# Mutating an antibody Fv against a Gillisia protein

The target is a putative signal transducing protein from Gillisia.

Target sequence: MNFITVFSTPNSFQIAIIRNLFDMEGIAYRIFDDVMNSAAGIAGLGNHGVRVQVSEDDYIKARYIIDKAEF

Starting Fv, numbered sequentially along each chain: VH: QVQLQQSGAEVKKPGESLKISCKGSGYSFTDFFLGWVRQMPGKGLEWMGIINAKESYIRYSPSFQGQVTISADKSISTAYMQWSSLKASDTAMYYCAREGPGDGRRGIQVPILVFEIWGQGTMVTVSS VL: DIQMTQSPSTLSASVGDRVTITCRASQSISSFLAWYQQKPGKAPKLLIYQASTLQSGVPSRFSGSESGTEFTLTISSLQPDDFATYYCQQYDNLLLTFGQGTKLEIK

Here is the predicted structure of the unmutated complex.
């Protein structure tokens, strides 16, 4: 199952809202925190915030849910 | 202001290779999917595939998987379609098209995968 | 993948008529359905997305509706400019498909 980024933000409130909406719709998702690289501390590599990924099959529905979300 | 400019018409022989282009301007090229659509003479629209240059993500229609190569060069805001060996049945109009921006509600706008902006098309003729 | 079947293949009508074009999906696609208009020698033009939302600049005589897996494009009062071929397109997932088209001819 291929996953693709549907949303990226540094805002933890937006992430929490999206997780809740996806949980309610039964959409499987993955969360990647690009801001902090492991104990290595590589500066500048995590400048995109938190990425939310969904399966290819859920991508369109996920984009629609995000587009209609109240932030 | 948003435009998709496609490369010029092509007349080719079977077995030749071809690469046609679609250059986007007036928008952030990497923020939108760009799709390719074939229309054979007198026939309907056929979706061939989509590309998102930001994610380096490409999805092909099953009918075109392995038949063409879709690619992009984000440094010049250009997408490509390539054939390694053309057939007479590749004779068609080829459109590129960009997805729409979505209608966004209260602070977030996410594109919708409908084709809002279309290139002018590239006519490809393959004959002996 | 999701098959989209349009009917009729060709439709003849007079200026002022109310016309309908139907598109049926082979499975549920929610409301993820668009309609396009294409005139000879021109690129397609988006008319409707999300089954019923009119694209900016499209005349209000165009409307879309859905019932289950059946989607309908309606032109409430046909104008000479509406002579064209119409296509539906589903976008329920990243494997997009078009209907085969409906040619609308004006008497």
């Amino acid at each position: 199952m291929n996953f693709i980024t549907v949303f990226s933000t540094p805002n933890s409130f937006q992430i929490a809202i999206i997780r809740n909406l996806f949980d309610m719709e039964g959409i499987a998702y993955r969360i990647f925190d690009d801001v902090m690289n492991s104990a290595a501390g590589i500066a500048g590599l995590g400048n995109h915030g938190v990425r939310v990924q969904v399966s290819e099959d859920d991508y369109i529905k996920a984009r629609y849910i995000i587009d209609k979300a109240e932030f | 202001q948003v435009q998709l400019q496609q490369s010029g018409a092509e007349v080719k022989k079977p077995g030749e290779s071809l690469k046609i282009s679609c250059k986007g301007s007036g928008y952030s090229f990497t923020d939108f999917f760009l799709g390719w659509v074939r229309q054979m003479p007198g026939k309907g629209l056929e979706w061939m595939g989509i590309i998102n240059a930001k994610e380096s993500y490409i999805r092909y229609s099953p009918s075109f998987q392995g038949q063409v190569t879709i690619s992009a060069d984000k440094s010049i805001s250009t997408a490509y379609m390539q054939w390694s060996s053309l057939k007479a049945s590749d004779t068609a109009m080829y459109y590129c098209a960009r997805e729409g921006p979505g209608d966004g509600r209260r602070g977030i706008q996410v594109p919708i995968l409908v084709f809002e902006i279309w290139g002018q098309g590239t006519m490809v003729t393959v004959s002996s | 993948d999701i098959q989209m079947t349009q009917s009729p293949s060709t439709l003849s009508a007079s200026v002022g008529d109310r016309v309908t074009i139907t598109c049926r999906a082979s499975q549920s696609i929610s409301s993820f359905l668009a309609w396009y208009q294409q005139k000879p020698g021109k690129a397609p033009k988006l008319l409707i997305y999300q089954a019923s939302t009119l694209q900016s600049g499209v005349p209000s005589r165009f409307s879309g509706s859905e019932s289950g897996t059946e989607f309908t494009l309606t032109i409430s009062s046909l104008q000479p400019d509406d002579f064209a071929t119409y296509y539906c397109q589903q976008y329920d997932n990243l494997l997009l498909t078009f209907g085969q088209g409906t040619k609308l001819e004006i008497k």

The structures and binding effects described here may be plausible, but all are computed and none is measured.

## Heavy F33V + heavy I108P + light F32D

This variant ranks lower than the start, and the model cannot place it reliably. Originally, heavy F33 rests on target Y59, heavy I108 on target F7 and F71, and light F32 on target I60, K61 and Y64. Disturbing three hydrophobic contacts at once probably explains the decline, though their shares cannot be separated.

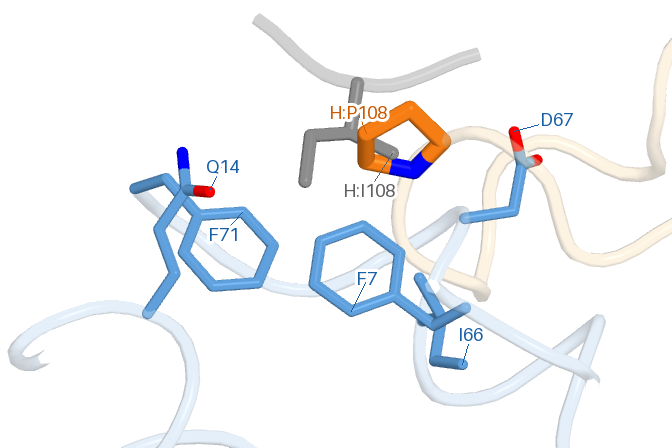
Heavy I108P is overlaid on the earlier pose near target F7, I66 and F71, with the old side chain gray, the new orange and the target's residues blue. These views use one predicted model apiece and draw its polar contacts as dashes; only those that persist from model to model count as bonds in the text.

## Heavy D103N + L113I

The ranking is essentially unchanged, so the starting design stays. Heavy N103 removes a negative charge near target D67 but gives up the salt bridge to target K68. Heavy I113 keeps the leucine's contact with target I60 and adds Y59, while heavy R106 loses its salt bridge to target E70. Gains and losses may simply cancel.

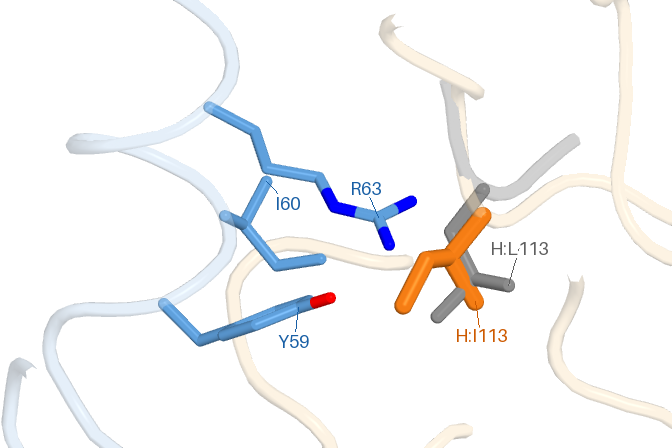
Heavy L113I is shown with target Y59, I60 and R63.

## Heavy R59K + R106G + P111G

The modelled interface improves, and this becomes the best design so far. Heavy K59 preserves the salt bridge to target E56. Heavy G106 trades the arginine's pairing with target E70 for a hydrogen bond between its backbone and that of target A69. Heavy G111 loses the proline's packing against target R63 but keeps the backbone hydrogen bond. The glycines may let CDR-H3 settle more comfortably, although no single mutation can be credited.

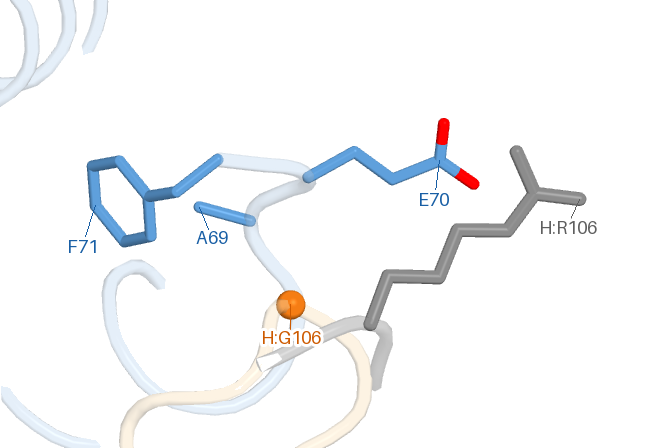
Heavy R106G is shown beside target A69, E70 and F71.

## Heavy L113D

This variant is a far poorer predicted binder, with no dependable pose. The leucine lies against target I60, and an aspartate there would presumably have to shed water to face a nonpolar side chain.

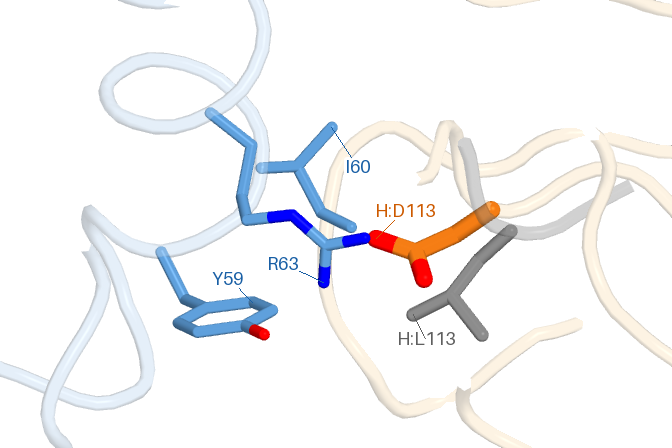
Heavy L113D is shown with target Y59, I60 and R63.

## Heavy F33W + light D92L

The pair is inferior by the score. Heavy W33 retains the contact with target Y59, adds a hydrogen bond to it and reaches target I4. Light 92 only grazes target I60 either way. Meanwhile, CDR-H3 loses backbone hydrogen bonds to target D67 and its salt bridge to K68, which may outweigh the larger ring's gains.

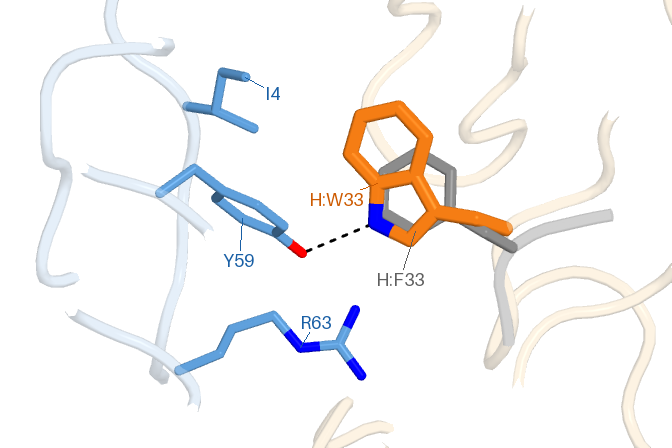
Heavy F33W is shown with target I4, Y59 and R63.

## Light D92R

By the model, this variant is less likely to bind. The aspartate merely brushes target I60, whereas the arginine hydrogen-bonds to the backbone of target D57. Elsewhere, heavy R105 loses a backbone bond to target D67, but this exchange does not clearly explain the result.

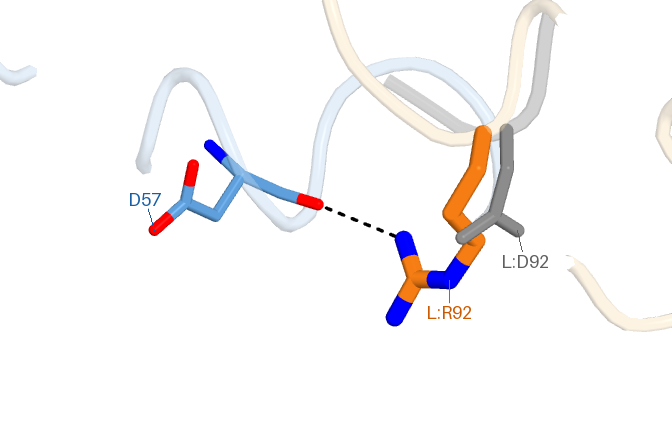
Light D92R is shown beside target D57.

## Heavy S28N + P101L

This variant ranks higher, and both mutations are carried forward. Neither position, in CDR-H1 and CDR-H3 respectively, holds a stable contact with the target before or after. Heavy V110 does regain its packing against target I66, so an indirect effect on loop shape is possible.

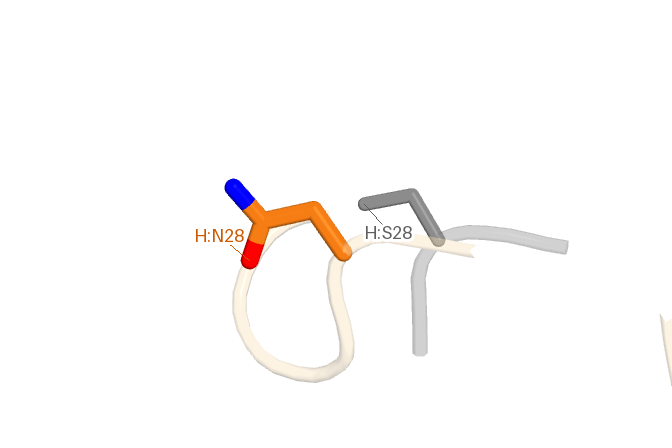
Heavy S28N is shown, with no target residue near enough to draw.

## Heavy G106R + G111N + E116H

The modelled interface deteriorates. Restoring arginine at heavy 106 removes the backbone bond to target A69 without recovering the original salt bridge. Heavy N111 keeps the backbone bond to target R63, and heavy 116 has no lasting contact in either form. Heavy D103 also loses its bond to target D67, consistent with a less favorable loop conformation.

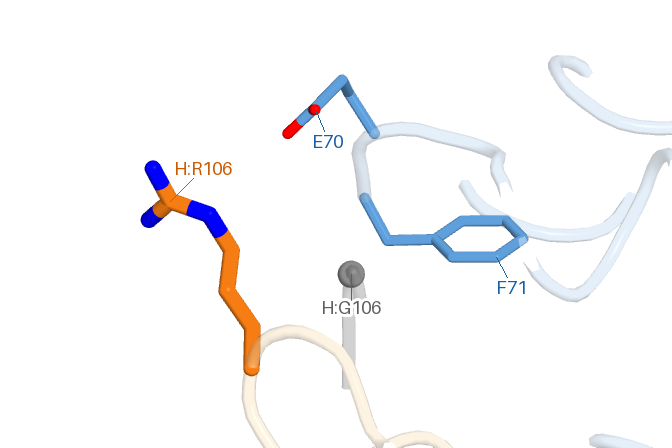
Heavy G106R is shown near target E70 and F71, with the old binder overlaid on the new pose.

## Heavy L113M

Methionine gives a better predicted binder, which becomes the best design so far. Like leucine, it sits against target I60. Light L94 now also meets that isoleucine while leaving target E56, and heavy E55 gains contact with target I4. A flexible, unbranched side chain may fit this hydrophobic spot more easily.

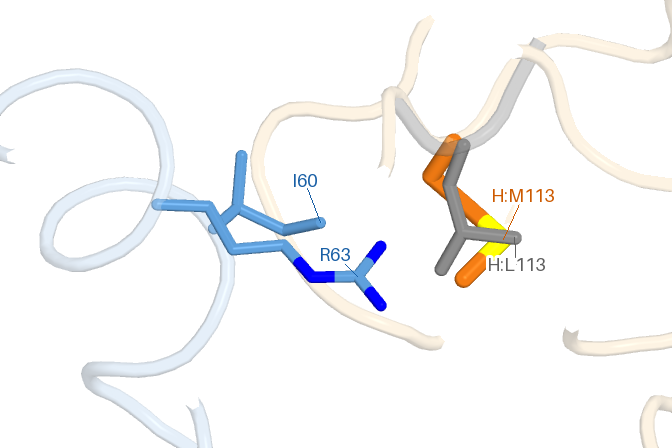
Heavy L113M is shown with target I60 and R63.

## Light Y91V

This variant ranks far lower. Both residues only skim target I60, and the lost contact between heavy E55 and target I4 hardly explains so large a drop. The tyrosine may instead support the neighboring antibody loops.

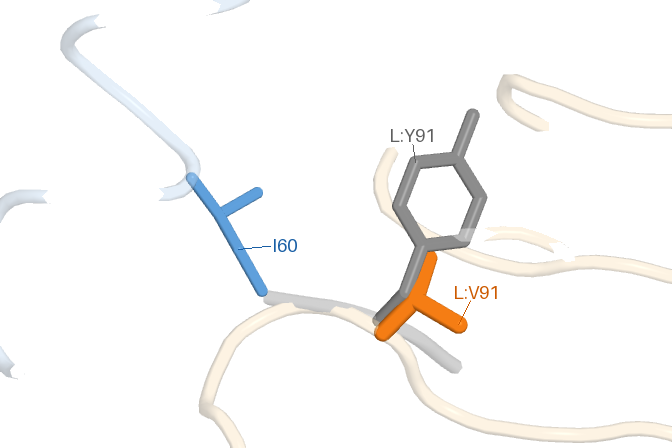
Light Y91V is shown beside target I60.

## Heavy F33W + heavy E99Y + light F32V

The combination is far inferior by the score, and the pose shifts. Heavy W33 again adds target I4 and a hydrogen bond to Y59. However, heavy Y99 forfeits the salt bridge to target R63, and light V32 loses the phenylalanine's hold on target I60 and Y64. Giving up both interactions with this helix is the likely cost.

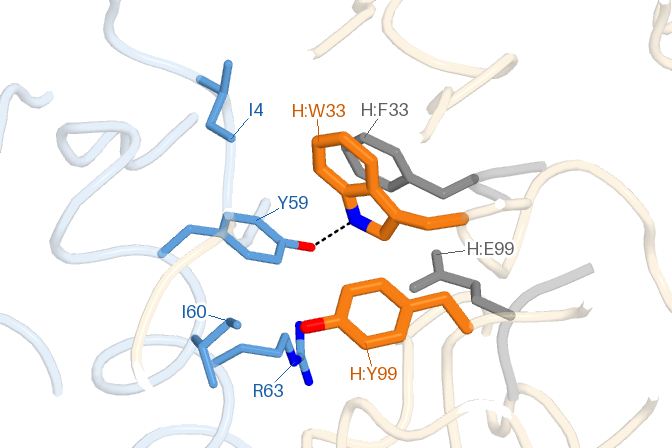
Heavy F33W + E99Y is shown with target I4, Y59, I60 and R63.

## Heavy E55S + heavy G102P + light D92L

The model makes this variant much less likely to bind. The short heavy S55 loses the glutamate's packing on target I4 and T5 and its hydrogen bond to T5. Heavy P102 loses a faint contact with target D67, and light L92 makes only glancing ones. Heavy I108 and V110 also leave target I66, so the damage seems spread over both strand and helix.

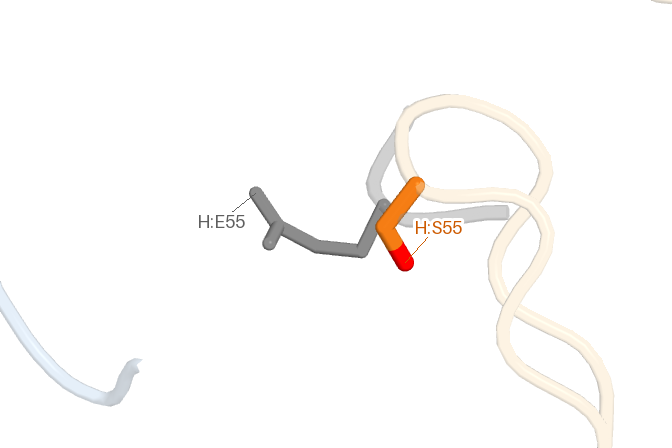
Heavy E55S is shown with the old binder overlaid on the new pose and no target residue near enough to draw.

## Heavy F33G

Glycine here makes a much poorer predicted binder, with no convincing placement. It removes the ring that lies against target Y59. Because the mutation stands alone, it argues directly that this side chain matters, probably through aromatic packing.

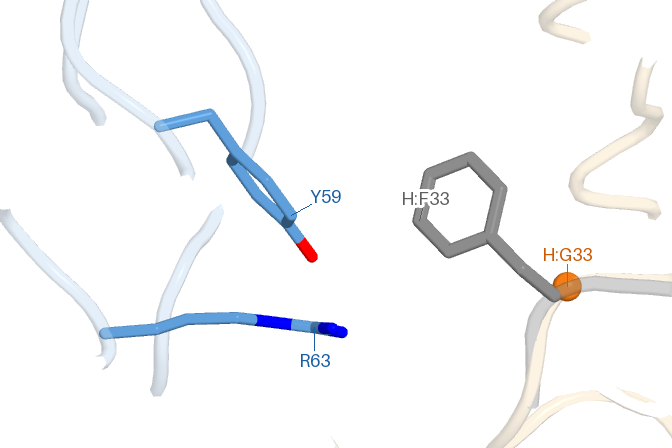
Heavy F33G is overlaid on the earlier pose beside target Y59 and R63.

## Heavy G102V + light Y91F

The pair ranks far lower, and its pose is uncertain. Beforehand, heavy G102 only brushes target D67, as light Y91 does target I60, so direct contacts explain little. Valine may restrict the loop, or the tyrosine's hydroxyl may matter within the antibody.

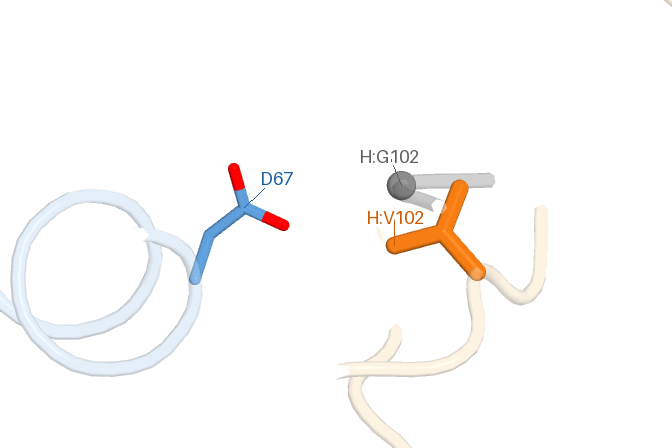
Heavy G102V is shown near target D67.

## Heavy G106Q + heavy M113Q + light Q50Y

The modelled interface deteriorates sharply. Heavy G106 by now bonds to the backbone of target F71, and glutamine also bonds there while adding packing. Light Y50 keeps target Y64 and adds K68 and a hydrogen bond to D67. Against these gains, heavy Q113 puts a polar amide by target I60, light L94 leaves that residue, and heavy E55 loses its strand packing. Polarity at heavy 113 is a reasonable suspect, given the earlier aspartate.

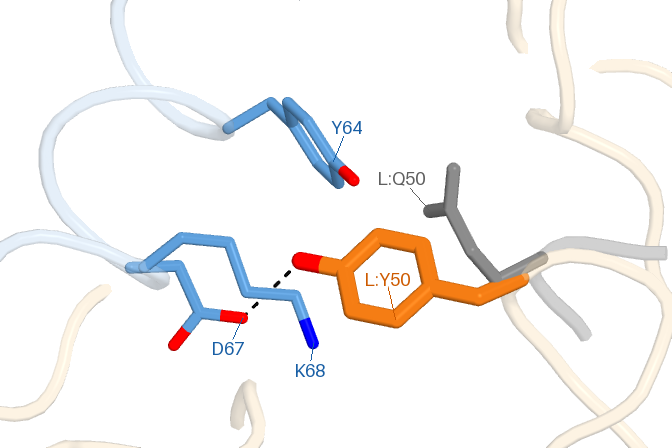
Light Q50Y is shown with target Y64, D67 and K68.

## Heavy G106R + I108R

With both arginines, the design is inferior by the score. Heavy R106 swaps the backbone bond to target F71 for a salt bridge to E70. Heavy R108 still touches target F7 and F71 and bonds to the target backbone at I66, D67 and A69, but loses packing on Q14 and I66. The new polar bonds apparently fail to repay the lost fit.

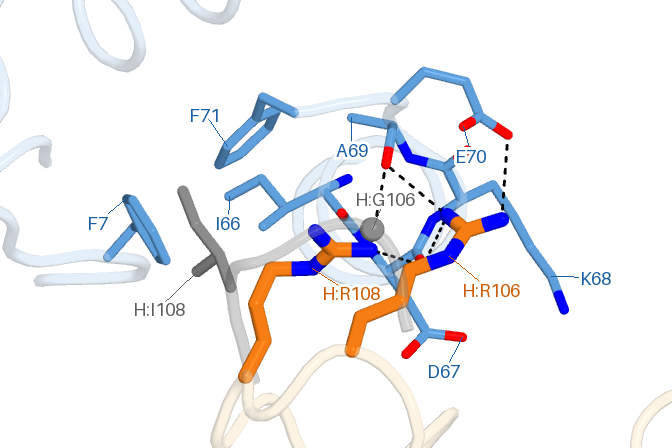
Heavy G106R + I108R is shown with target F7 and I66 through F71.

## Heavy G102P + G107P + I112T

This variant is far less likely to bind, by the model. Heavy 102 loses its slight touch on target D67, heavy 107 still has no stable contact, and heavy 112 still grazes target R63. The prolines may distort CDR-H3, since heavy I108 comes away from target Q14 and I66.

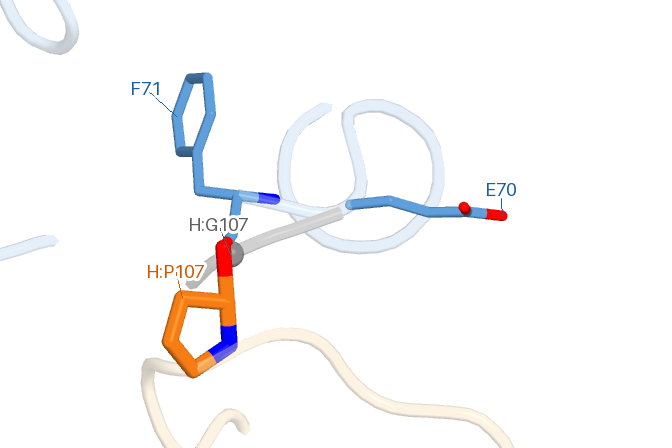
Heavy G107P is shown near target E70 and F71.

## Heavy Y57F

This variant ranks about level with the best design so far and is not kept. The ring still lies on target I4 and E56, while the hydrogen bond to E56 disappears, suggesting that the hydroxyl contributes little.

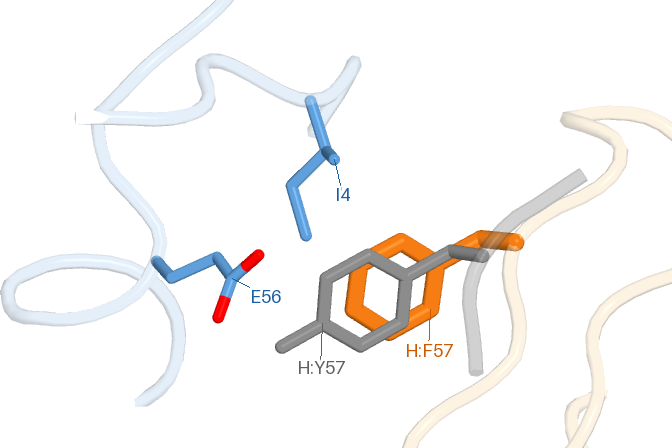
Heavy Y57F is shown with target I4 and E56.

## Heavy S28N + R59K + P101L + R106G + P111G + L113M

The overall best design carries these mutations and an unchanged light chain. It ranks far higher than the start, and its interface is predicted with confidence.

Final sequence: VH: QVQLQQSGAEVKKPGESLKISCKGSGYNFTDFFLGWVRQMPGKGLEWMGIINAKESYIKYSPSFQGQVTISADKSISTAYMQWSSLKASDTAMYYCAREGLGDGRGGIQVGIMVFEIWGQGTMVTVSS VL: DIQMTQSPSTLSASVGDRVTITCRASQSISSFLAWYQQKPGKAPKLLIYQASTLQSGVPSRFSGSESGTEFTLTISSLQPDDFATYYCQQYDNLLLTFGQGTKLEIK

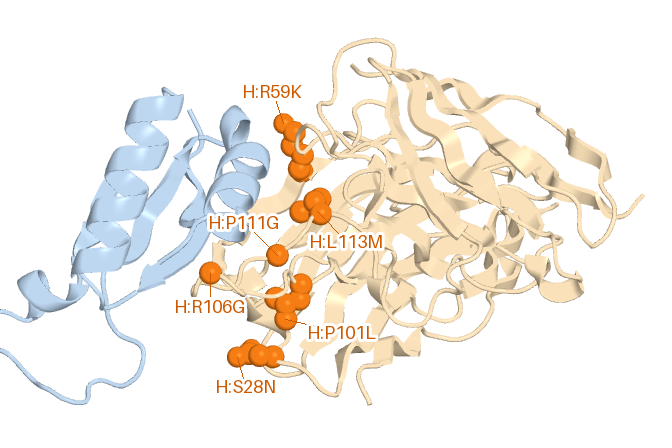
The final complex shows the target in pale blue, the binder in pale orange and the mutated side chains as orange spheres.

The predictions favor hydrophobic cover for the target helix at Y59, I60 and Y64, supplied by phenylalanines at heavy 33 and light 32, leucine at light 94 and a nonpolar heavy 113, preferably methionine. Heavy I108 and V110 extend that cover to target F7, I66 and F71. Around it, heavy E99 pairs with target R63, heavy K59 with target E56 and heavy E55 with target T5, while either tyrosine or phenylalanine serves at heavy 57.

They also favor keeping light Y91 and the CDR-H3 glycines, though those glycines were changed only alongside other mutations. They disfavor polar residues at heavy 113, smaller replacements for the aromatic residues, and extra hydrogen bonds gained at the expense of existing packing.